Substitutions in a nanobody designed against an anti-sigma factor antagonist

The target was an anti-sigma factor antagonist from Tissierellia, or possibly one domain of it: MDVIKKDGIFYLSGEFDIFHAGNVESKIMEDYDKKSDLILDFSGVTFMDSTGLGILISMLKELEEDGNTILVKNATKRIKKVFEITELDKVFGIND

The starting binder was a 114-residue nanobody (VHH): DVQLQESGGGLVQAGGSLRLSCAASGSISDFQSMGWWRQAPGKEREFVARIYNEGFFILADSVKGRFTISIDSAENTLALQMNRLKPEDTAVYYCFASRNEQYWGQGTQVTVSS

A model of the two together, with the target as the first chain:
């Protein structure tokens, strides 16, 4: 699971699961400037489970203290279904 | 285009309550989220609350336990119930809504006297 920041967008690649989620939050929050919404590009995310979703919720709670939200972009159809089953698709701005 | 209009502001004594409303020109179910920011004179704009569809919401620590955010789908409005108001809550309160871009109201003044 890799995290790369370019032009204010965090690009995630690999599996967002119990084995990788522990470092993903740290890498994102270390580089996140807290002055704008957190934009995550999921085009490289191949798998996500409940641990990955839990980390996203934890980050969202932290960001909302500063009035910012999380927007997930370019998730694959399979990954979008994970958000839809949990009814979190609109929470993370998933519309397609 | 989306227009947001706040109402319900005014003068209230400390310990009192106010209910703010925000009417939207389009369907509020189309937004990713809606919420409230506030700005006191000489201070930076401060987050108050945000609500997503399905009742998921977040409140700033400074208002937890005192403020409640809700959506009234029948009236197509966002509401902020403010209880146990303090002088520190005095500010202009702005409604916002988010989709692909953010939309802002013009603000409503809330003044809490001691």
């Amino acid at each position: 699971m890799d995290v790369i920041k370019k032009d204010g967008i965090f690009y995630l690649s690999g599996e967002f699961d119990i084995f990788h989620a522990g470092n993903v939050e740290s890498k994102i929050m270390e580089d996140y400037d807290k002055k704008s919404d957190l934009i995550l590009d999921f085009s490289g995310v191949t798998f996500m489970d409940s641990t990955g979703l839990g980390i996203l919720i934890s980050m969202l709670k932290e960001l909302e203290e500063d009035g910012n939200t999380i927007l997930v972009k370019n998730a694959t159809k399979r990954i979008k279904k994970v958000f839809e089953i949990t009814e979190l698709d609109k929470v993370f701005g998933i519309n397609d | 285009d989306v227009q947001l209009q706040e109402s319900g502001g005014g003068l209230v004594q400390a310990g009192g309550s106010l209910r703010l409303s925000c009417a939207a020109s389009g369907s509020i179910s189309d937004f990713q989220s809606m919420g409230w920011w506030r700005q006191a004179p000489g201070k930076e704009r401060e987050f108050v609350a945000r609500i997503y569809n399905e009742g998921f919401f977040i409140l700033a620590d400074s208002v937890k336990g005192r403020f409640t955010i809700s959506i009234d789908s029948a009236e197509n409005t966002l509401a902020l119930q403010m209880n146990r108001l303090k002088p520190e809550d005095t500010a202009v309160y702005y409604c916002f809504a988010s989709r692909n871009e953010q939309y802002w109201g013009q603000g409503t003044q809330v003044t809490v006297s001691s």

The site on the target took in helical residues Leu60, Glu64, Glu65, Asp66 and Lys90, strand residues Ile70, Leu71 and Lys73, and loop residues Lys35, Asp37, Gly67, Asn68, Thr69, Val91, Gly93 and Asn95. Numbering runs sequentially along each chain, with no antibody scheme. Nothing here was measured; all structures and outcomes were computed. Each mutant was built on, and compared with, the best design so far, called the incumbent.

Given p.Tyr52Met in CDR2 and p.Asn100Thr in CDR3, the model expected weaker binding. The binder's Tyr52 had hydrogen-bonded to target Glu64 and Thr69 and rested against Val91, while Asn100 had no stable partner. The mutant could not be placed with confidence. Methionine lacks tyrosine's hydroxyl, a plausible cost, but the two substitutions could not be separated.

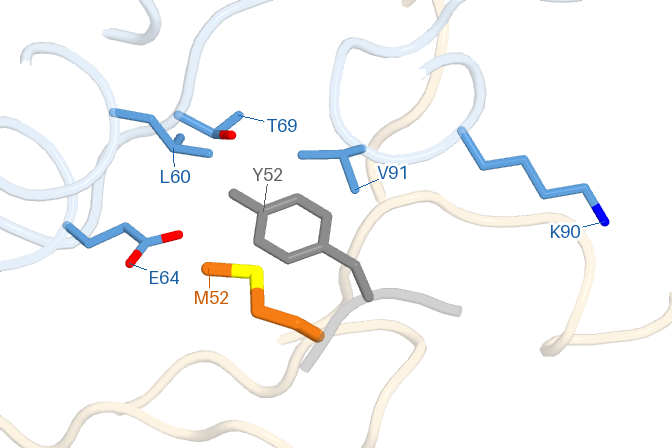
The p.Tyr52Met substitution, with the old side chain gray, the new one orange, and target residues including Glu64, Thr69 and Val91 blue. Dashes in these pictures mark polar contacts in a single prediction; some don't hold up in repeat predictions, and the text doesn't count them.

The interaction made by the p.Glu54Asn mutant was predicted to lose strength against the incumbent. This CDR2 glutamate had no consistent contact with the target, yet removing its charge left no reliable pose. The contacts did not explain why.

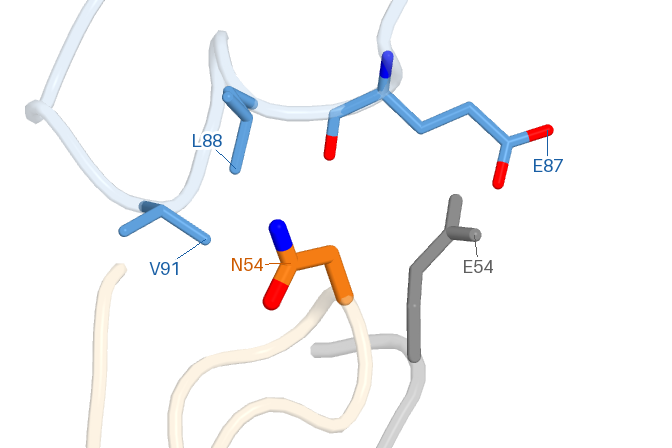
The p.Glu54Asn mutant laid onto the incumbent's pose, with target Glu87, Leu88 and Val91.

The modeled complex suggested that p.Ile58Leu, also in CDR2, loosened binding. Ile58 had lain against target Glu64, and with leucine the docking became uncertain. The two are isomers, so the fit may have depended on where the side chain branched.

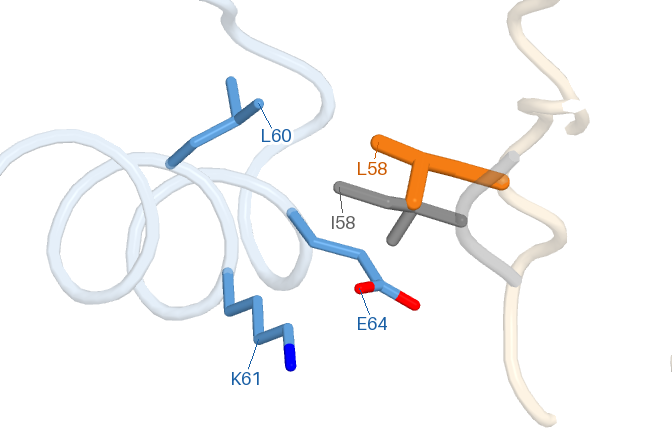
The p.Ile58Leu substitution with target Leu60, Lys61 and Glu64.

With p.Tyr52Phe, the model expected diminished binding, and it found no dependable pose. Phenylalanine keeps the ring and drops only the hydroxyl, making this a clean comparison. It suggested that the binder's hydrogen bonds to target Glu64 and Thr69 mattered, and that a ring available to pack against Val91 was not enough.

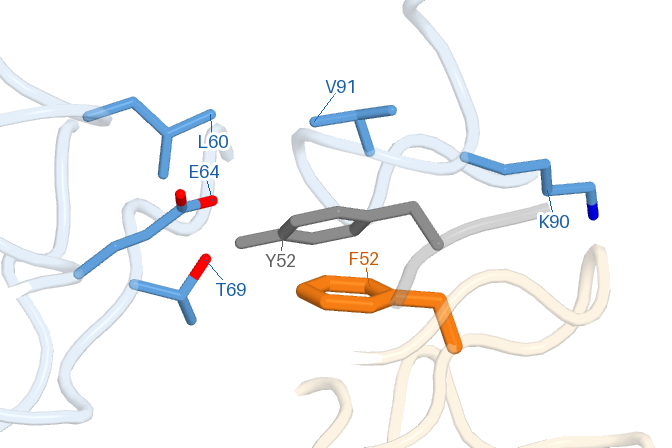
The p.Tyr52Phe substitution with target Glu64, Thr69 and Val91.

The p.Tyr52Leu mutant lost predicted strength against the incumbent and had no convincing placement. Leucine might have covered target Val91, but it had no polar group for Glu64 or Thr69, which fitted the phenylalanine result.

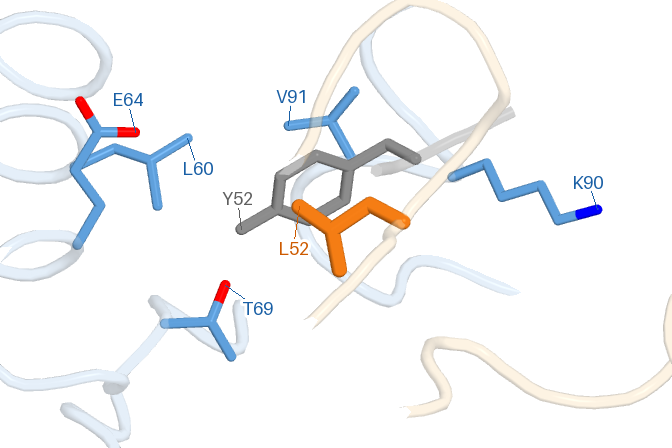
The p.Tyr52Leu substitution with target Glu64, Thr69 and Val91.

Modeling suggested that p.Gln32Val with p.Tyr52Val loosened binding. Gln32, in CDR1, had packed against target Leu71 and hydrogen-bonded to the backbone of Val91. Valine side chains could reproduce neither that bond nor those of Tyr52, and the pose became unreliable. Either substitution, or both, could have been responsible.

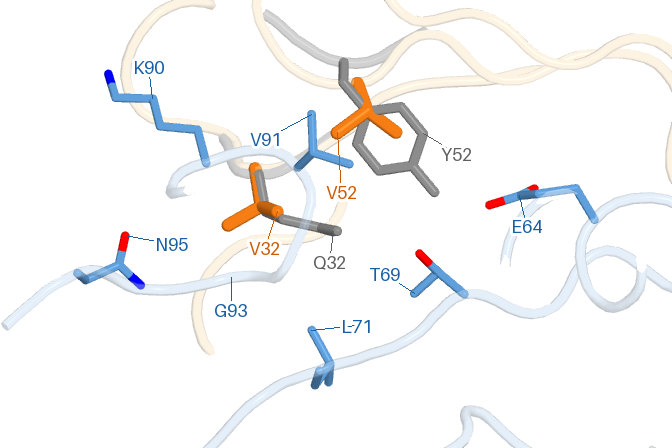
The p.Gln32Val and p.Tyr52Val mutant laid onto the incumbent's pose, with target Glu64, Thr69, Leu71 and Val91.

Given p.Asn100Gly, the model expected poorer binding and could not settle on a complex. The binder's Asn100 had made no lasting contact, so no lost interaction accounted for this. Glycine frees the backbone, and it may have made CDR3 too flexible.

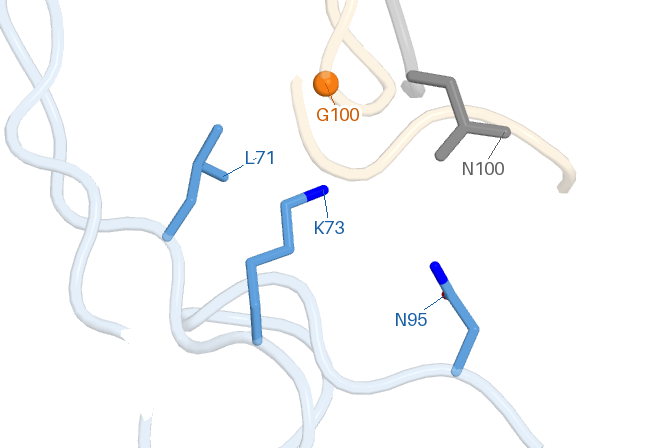
The p.Asn100Gly substitution with target Leu71, Lys73 and Asn95.

The interaction made by the p.Gln32Asp mutant was computed to be weaker than the incumbent's, with no trustworthy pose. Aspartate is shorter than glutamine and normally cannot donate a hydrogen bond. It was probably a poor match for the target's Val91 backbone, and it brought a charge to a position that had touched hydrophobic Leu71.

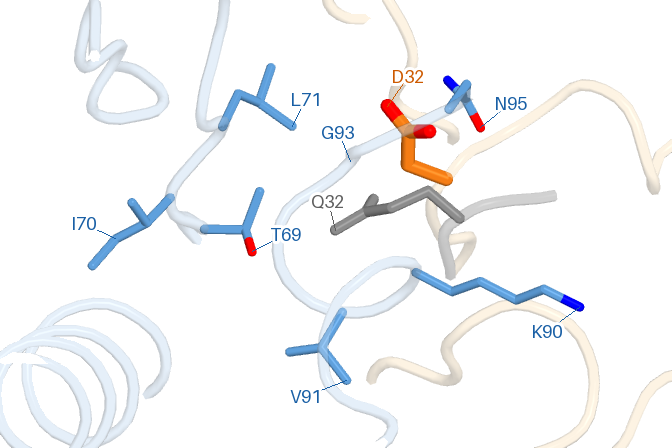
The p.Gln32Asp substitution with target Thr69, Leu71, Lys90 and Val91.

The prediction for p.Arg50Tyr with p.Phe56Met, both in CDR2, was looser binding. Arg50 had hydrogen-bonded to the backbone of target Gly67 and leaned on Thr69, while Phe56 had covered Leu60 and Val91. The mutant gave up a flexible cation and swapped a flat ring for a thin chain. Its placement was uncertain, and neither change could be singled out.

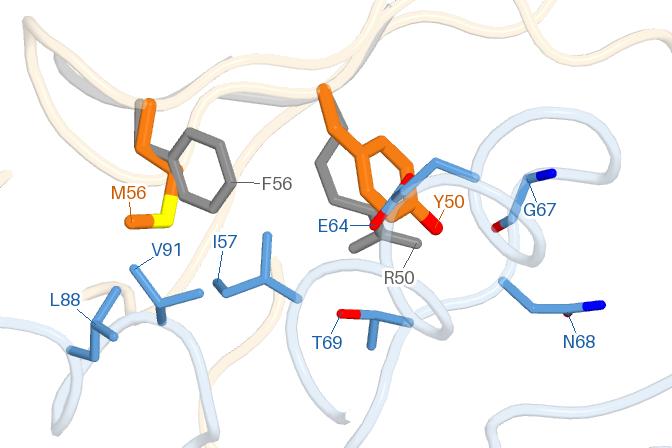
The p.Arg50Tyr and p.Phe56Met mutant laid onto the incumbent's pose, with target Gly67, Thr69 and Val91.

Given p.Asn53Gly in CDR2 and p.Asn100Leu in CDR3, the model expected reduced binding. Neither asparagine had held a steady contact with the target, so the contacts offered no explanation for the doubtful pose that followed. A change in either loop's shape was possible.

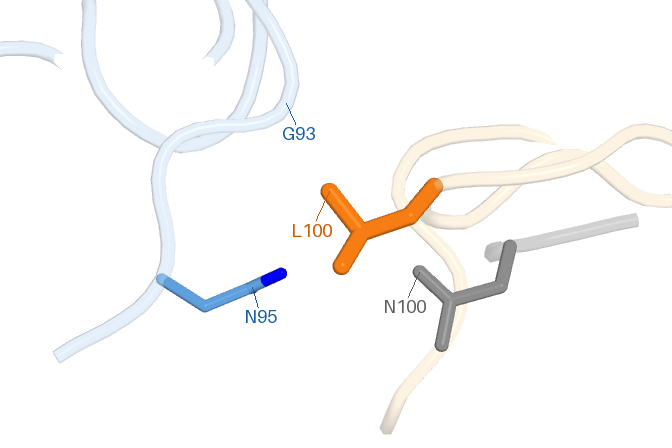
The p.Asn100Leu substitution with target Gly93 and Asn95.

The p.Tyr52Arg mutant gained predicted strength over the incumbent. In place of tyrosine's hydrogen bonds and its contact with target Val91, arginine formed a salt bridge with Glu64. The pose shifted: binder Phe56 left Leu60 and Val91, while in CDR3 Ser98 gained a hydrogen bond to Asp37 and contact with Leu71, and Gln102 packed against Asp37. Taken with the nonpolar replacements, this suggested that position 52 needed a donor able to reach Glu64, preferably a charged one. The substitution was carried forward in a new incumbent.

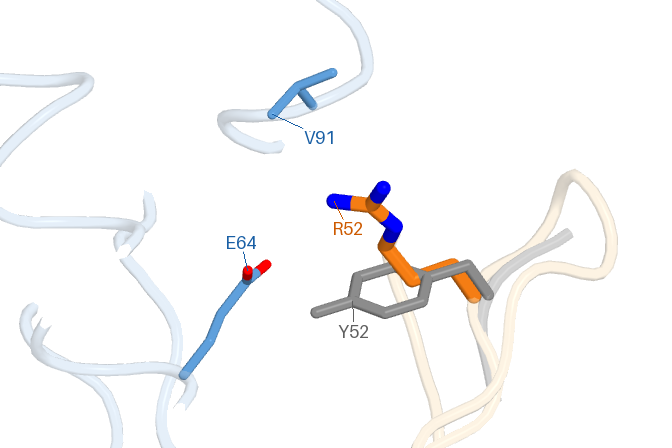
The p.Tyr52Arg substitution, with the old binder laid onto the new pose and target Glu64 and Val91 drawn.

Versus this incumbent, modeling suggested that p.Ile58Leu with p.Asn100Gly loosened binding greatly. Ile58 still rested on target Glu64, and Asn100 now grazed Ile39, Leu71, Lys73 and Gly93. The mutant had no credible pose. Each substitution had been unfavorable alone, and Arg52 did not rescue the pair.

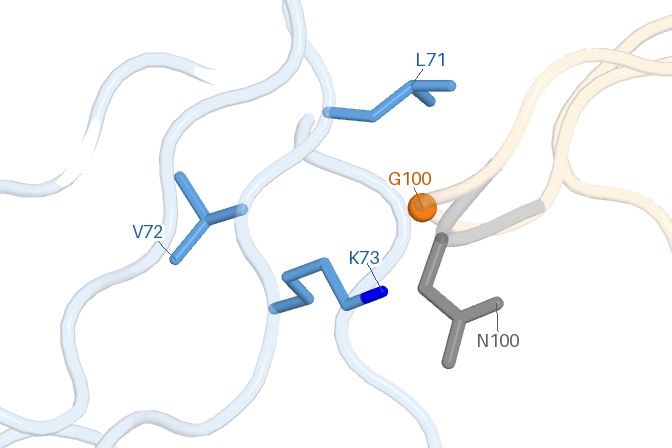
The p.Asn100Gly substitution with target Leu71, Val72 and Lys73, the mutant laid onto the incumbent's pose.

Given p.Ser29Asp in CDR1, the model expected essentially unaltered binding. Ser29 had made a backbone hydrogen bond to target Lys90 in the starting design, but had no stable contact in the incumbent. Aspartate found none either, so its charge apparently had nothing to act on. The substitution was not kept.

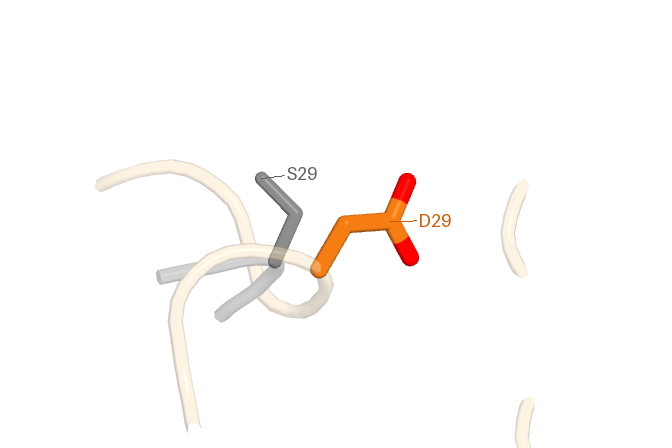
The p.Ser29Asp substitution, with no target residue close enough to be drawn.

The interaction made by the p.Arg50Asn mutant was predicted to lose a great deal of strength. In the incumbent, Arg50 formed a salt bridge with target Asp37 as well as bonding to the Gly67 backbone and touching Thr69. Short, neutral asparagine probably could not span those partners, and no reliable complex emerged.

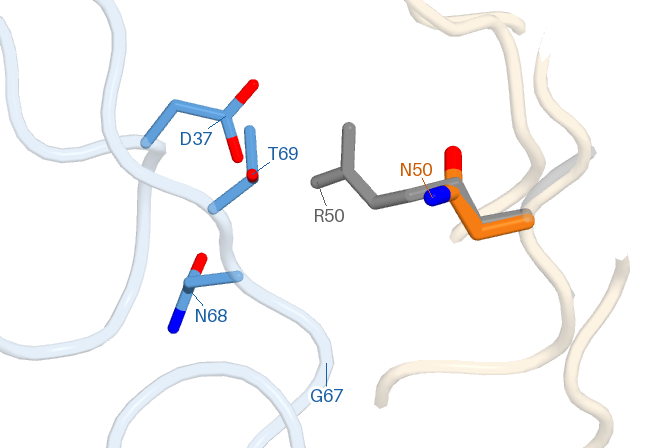
The p.Arg50Asn mutant laid onto the incumbent's pose, with target Asp37, Gly67, Asn68 and Thr69.

Modeling suggested that p.Asn100Gly, now alone on the Arg52 background, loosened binding sharply, again leaving the docking unresolved. The asparagine's glancing contacts around target Leu71 and Lys73 seemed too slight to explain so large an effect. Since glycine had fared poorly on both backgrounds, a role in holding the shape of CDR3 was a reasonable inference.

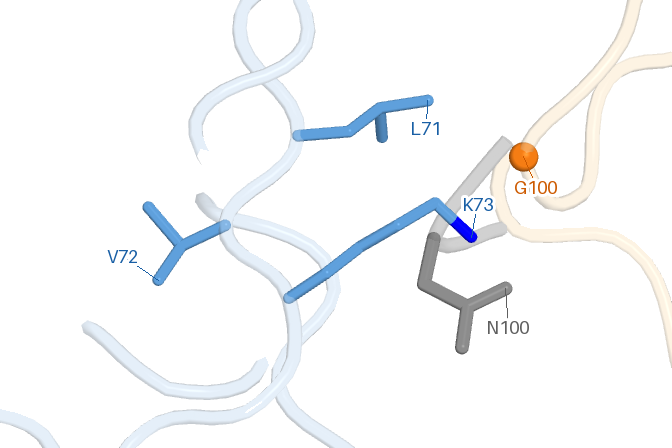
The p.Asn100Gly substitution with target Leu71, Val72 and Lys73.

Given p.Arg50Lys and p.Ser98Thr, the model expected much weaker binding and gave no dependable pose. Both original residues had engaged target Asp37, and Ser98 had also touched Leu71. Lysine keeps the charge but lacks arginine's broad set of hydrogen-bond donors, while threonine keeps the hydroxyl and adds a methyl. Both changes looked conservative, and their effects could not be told apart.

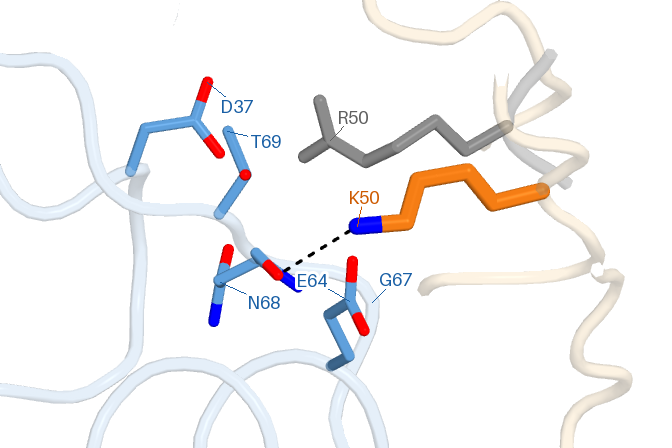
The p.Arg50Lys substitution with target Asp37, Glu64, Gly67, Asn68 and Thr69.

The p.Ser98Asn mutant lost predicted strength against the incumbent. Asparagine kept both the hydrogen bond to target Asp37 and the packing against Leu71, and binder Asn100 even gained a backbone hydrogen bond to Lys73. The contacts therefore did not explain the decline.

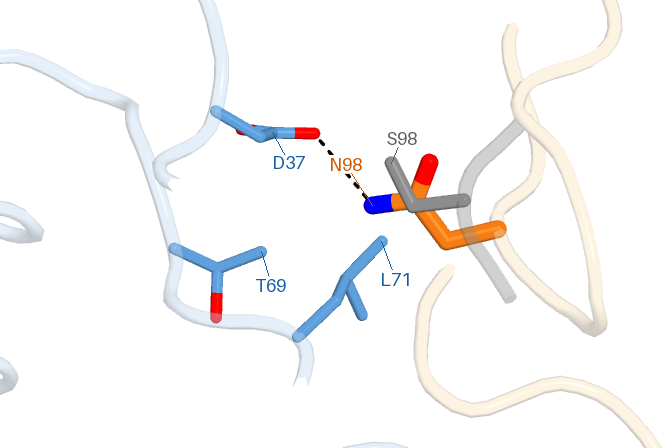
The p.Ser98Asn substitution with target Asp37, Thr69 and Leu71.

The modeled complex suggested that p.Ser98Val with p.Gln102Arg, both in CDR3, tightened binding greatly. Val98 gave up serine's hydrogen bond to target Asp37 and only brushed Thr69 and Leu71. Where Gln102 had hydrogen-bonded to the side chain and backbone of Asp37, Arg102 made a salt bridge, kept the packing, and bonded to the Gly67 backbone. Binder Arg50 lost its own bridge to Asp37, so that carboxylate effectively changed partners. In CDR1, Ser29 regained its backbone bond to Lys90, and Gln32 moved its packing from Leu71 and Gly93 to Lys90 and Val91. The new charge pair was an appealing explanation, but neither substitution was tested alone. Both were carried forward.

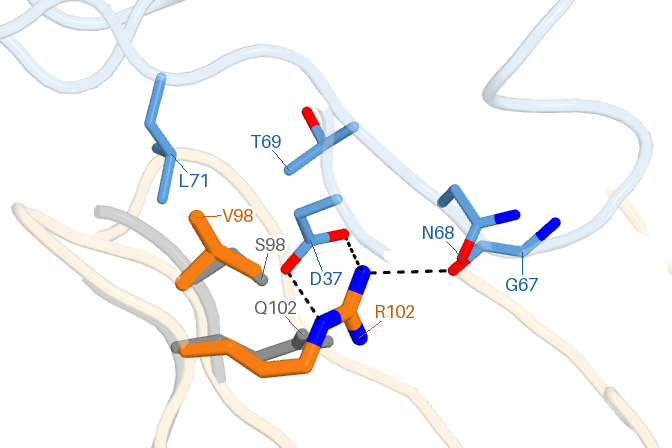
The p.Gln102Arg and p.Ser98Val substitutions, with the old binder laid onto the new pose and target Asp37, Gly67, Thr69 and Leu71 drawn.

That mutant, carrying p.Tyr52Arg, p.Ser98Val and p.Gln102Arg, was the best design overall. It was predicted to bind far better than the start, although its modeled interface was only moderately certain.

Its sequence was: DVQLQESGGGLVQAGGSLRLSCAASGSISDFQSMGWWRQAPGKEREFVARIRNEGFFILADSVKGRFTISIDSAENTLALQMNRLKPEDTAVYYCFAVRNERYWGQGTQVTVSS

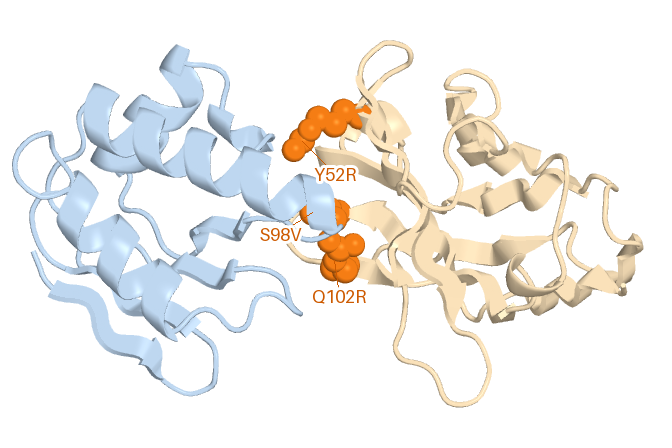
The whole final complex, with the target pale blue, the binder pale orange, and side chains that differ from the start as orange spheres.

For this target, the predictions favored long, positively charged side chains facing its acidic residues: binder Arg52 at Glu64 and Arg102 at Asp37, the latter supported only alongside Val98. They also favored keeping Arg50, which ended up bonded to the backbone of target Gly67 and Asn68, while framework Trp37 and Phe47 packed against the same loop. On the binder, branched Ile58 suited the contact with Glu64, and neutral, polar Gln32 suited Thr69 and the Val91 backbone. The backbones of binder Ser29, Arg99 and Asn100 added hydrogen bonds to target Lys90, Asn95 and Lys73, respectively.

The predictions disfavored nonpolar residues at binder position 52, asparagine at 50 or 98, aspartate at 32, leucine at 58 and glycine at 100. They also argued for leaving Glu54 and Asn100 alone, since a side chain with little or no contact was not necessarily free to change.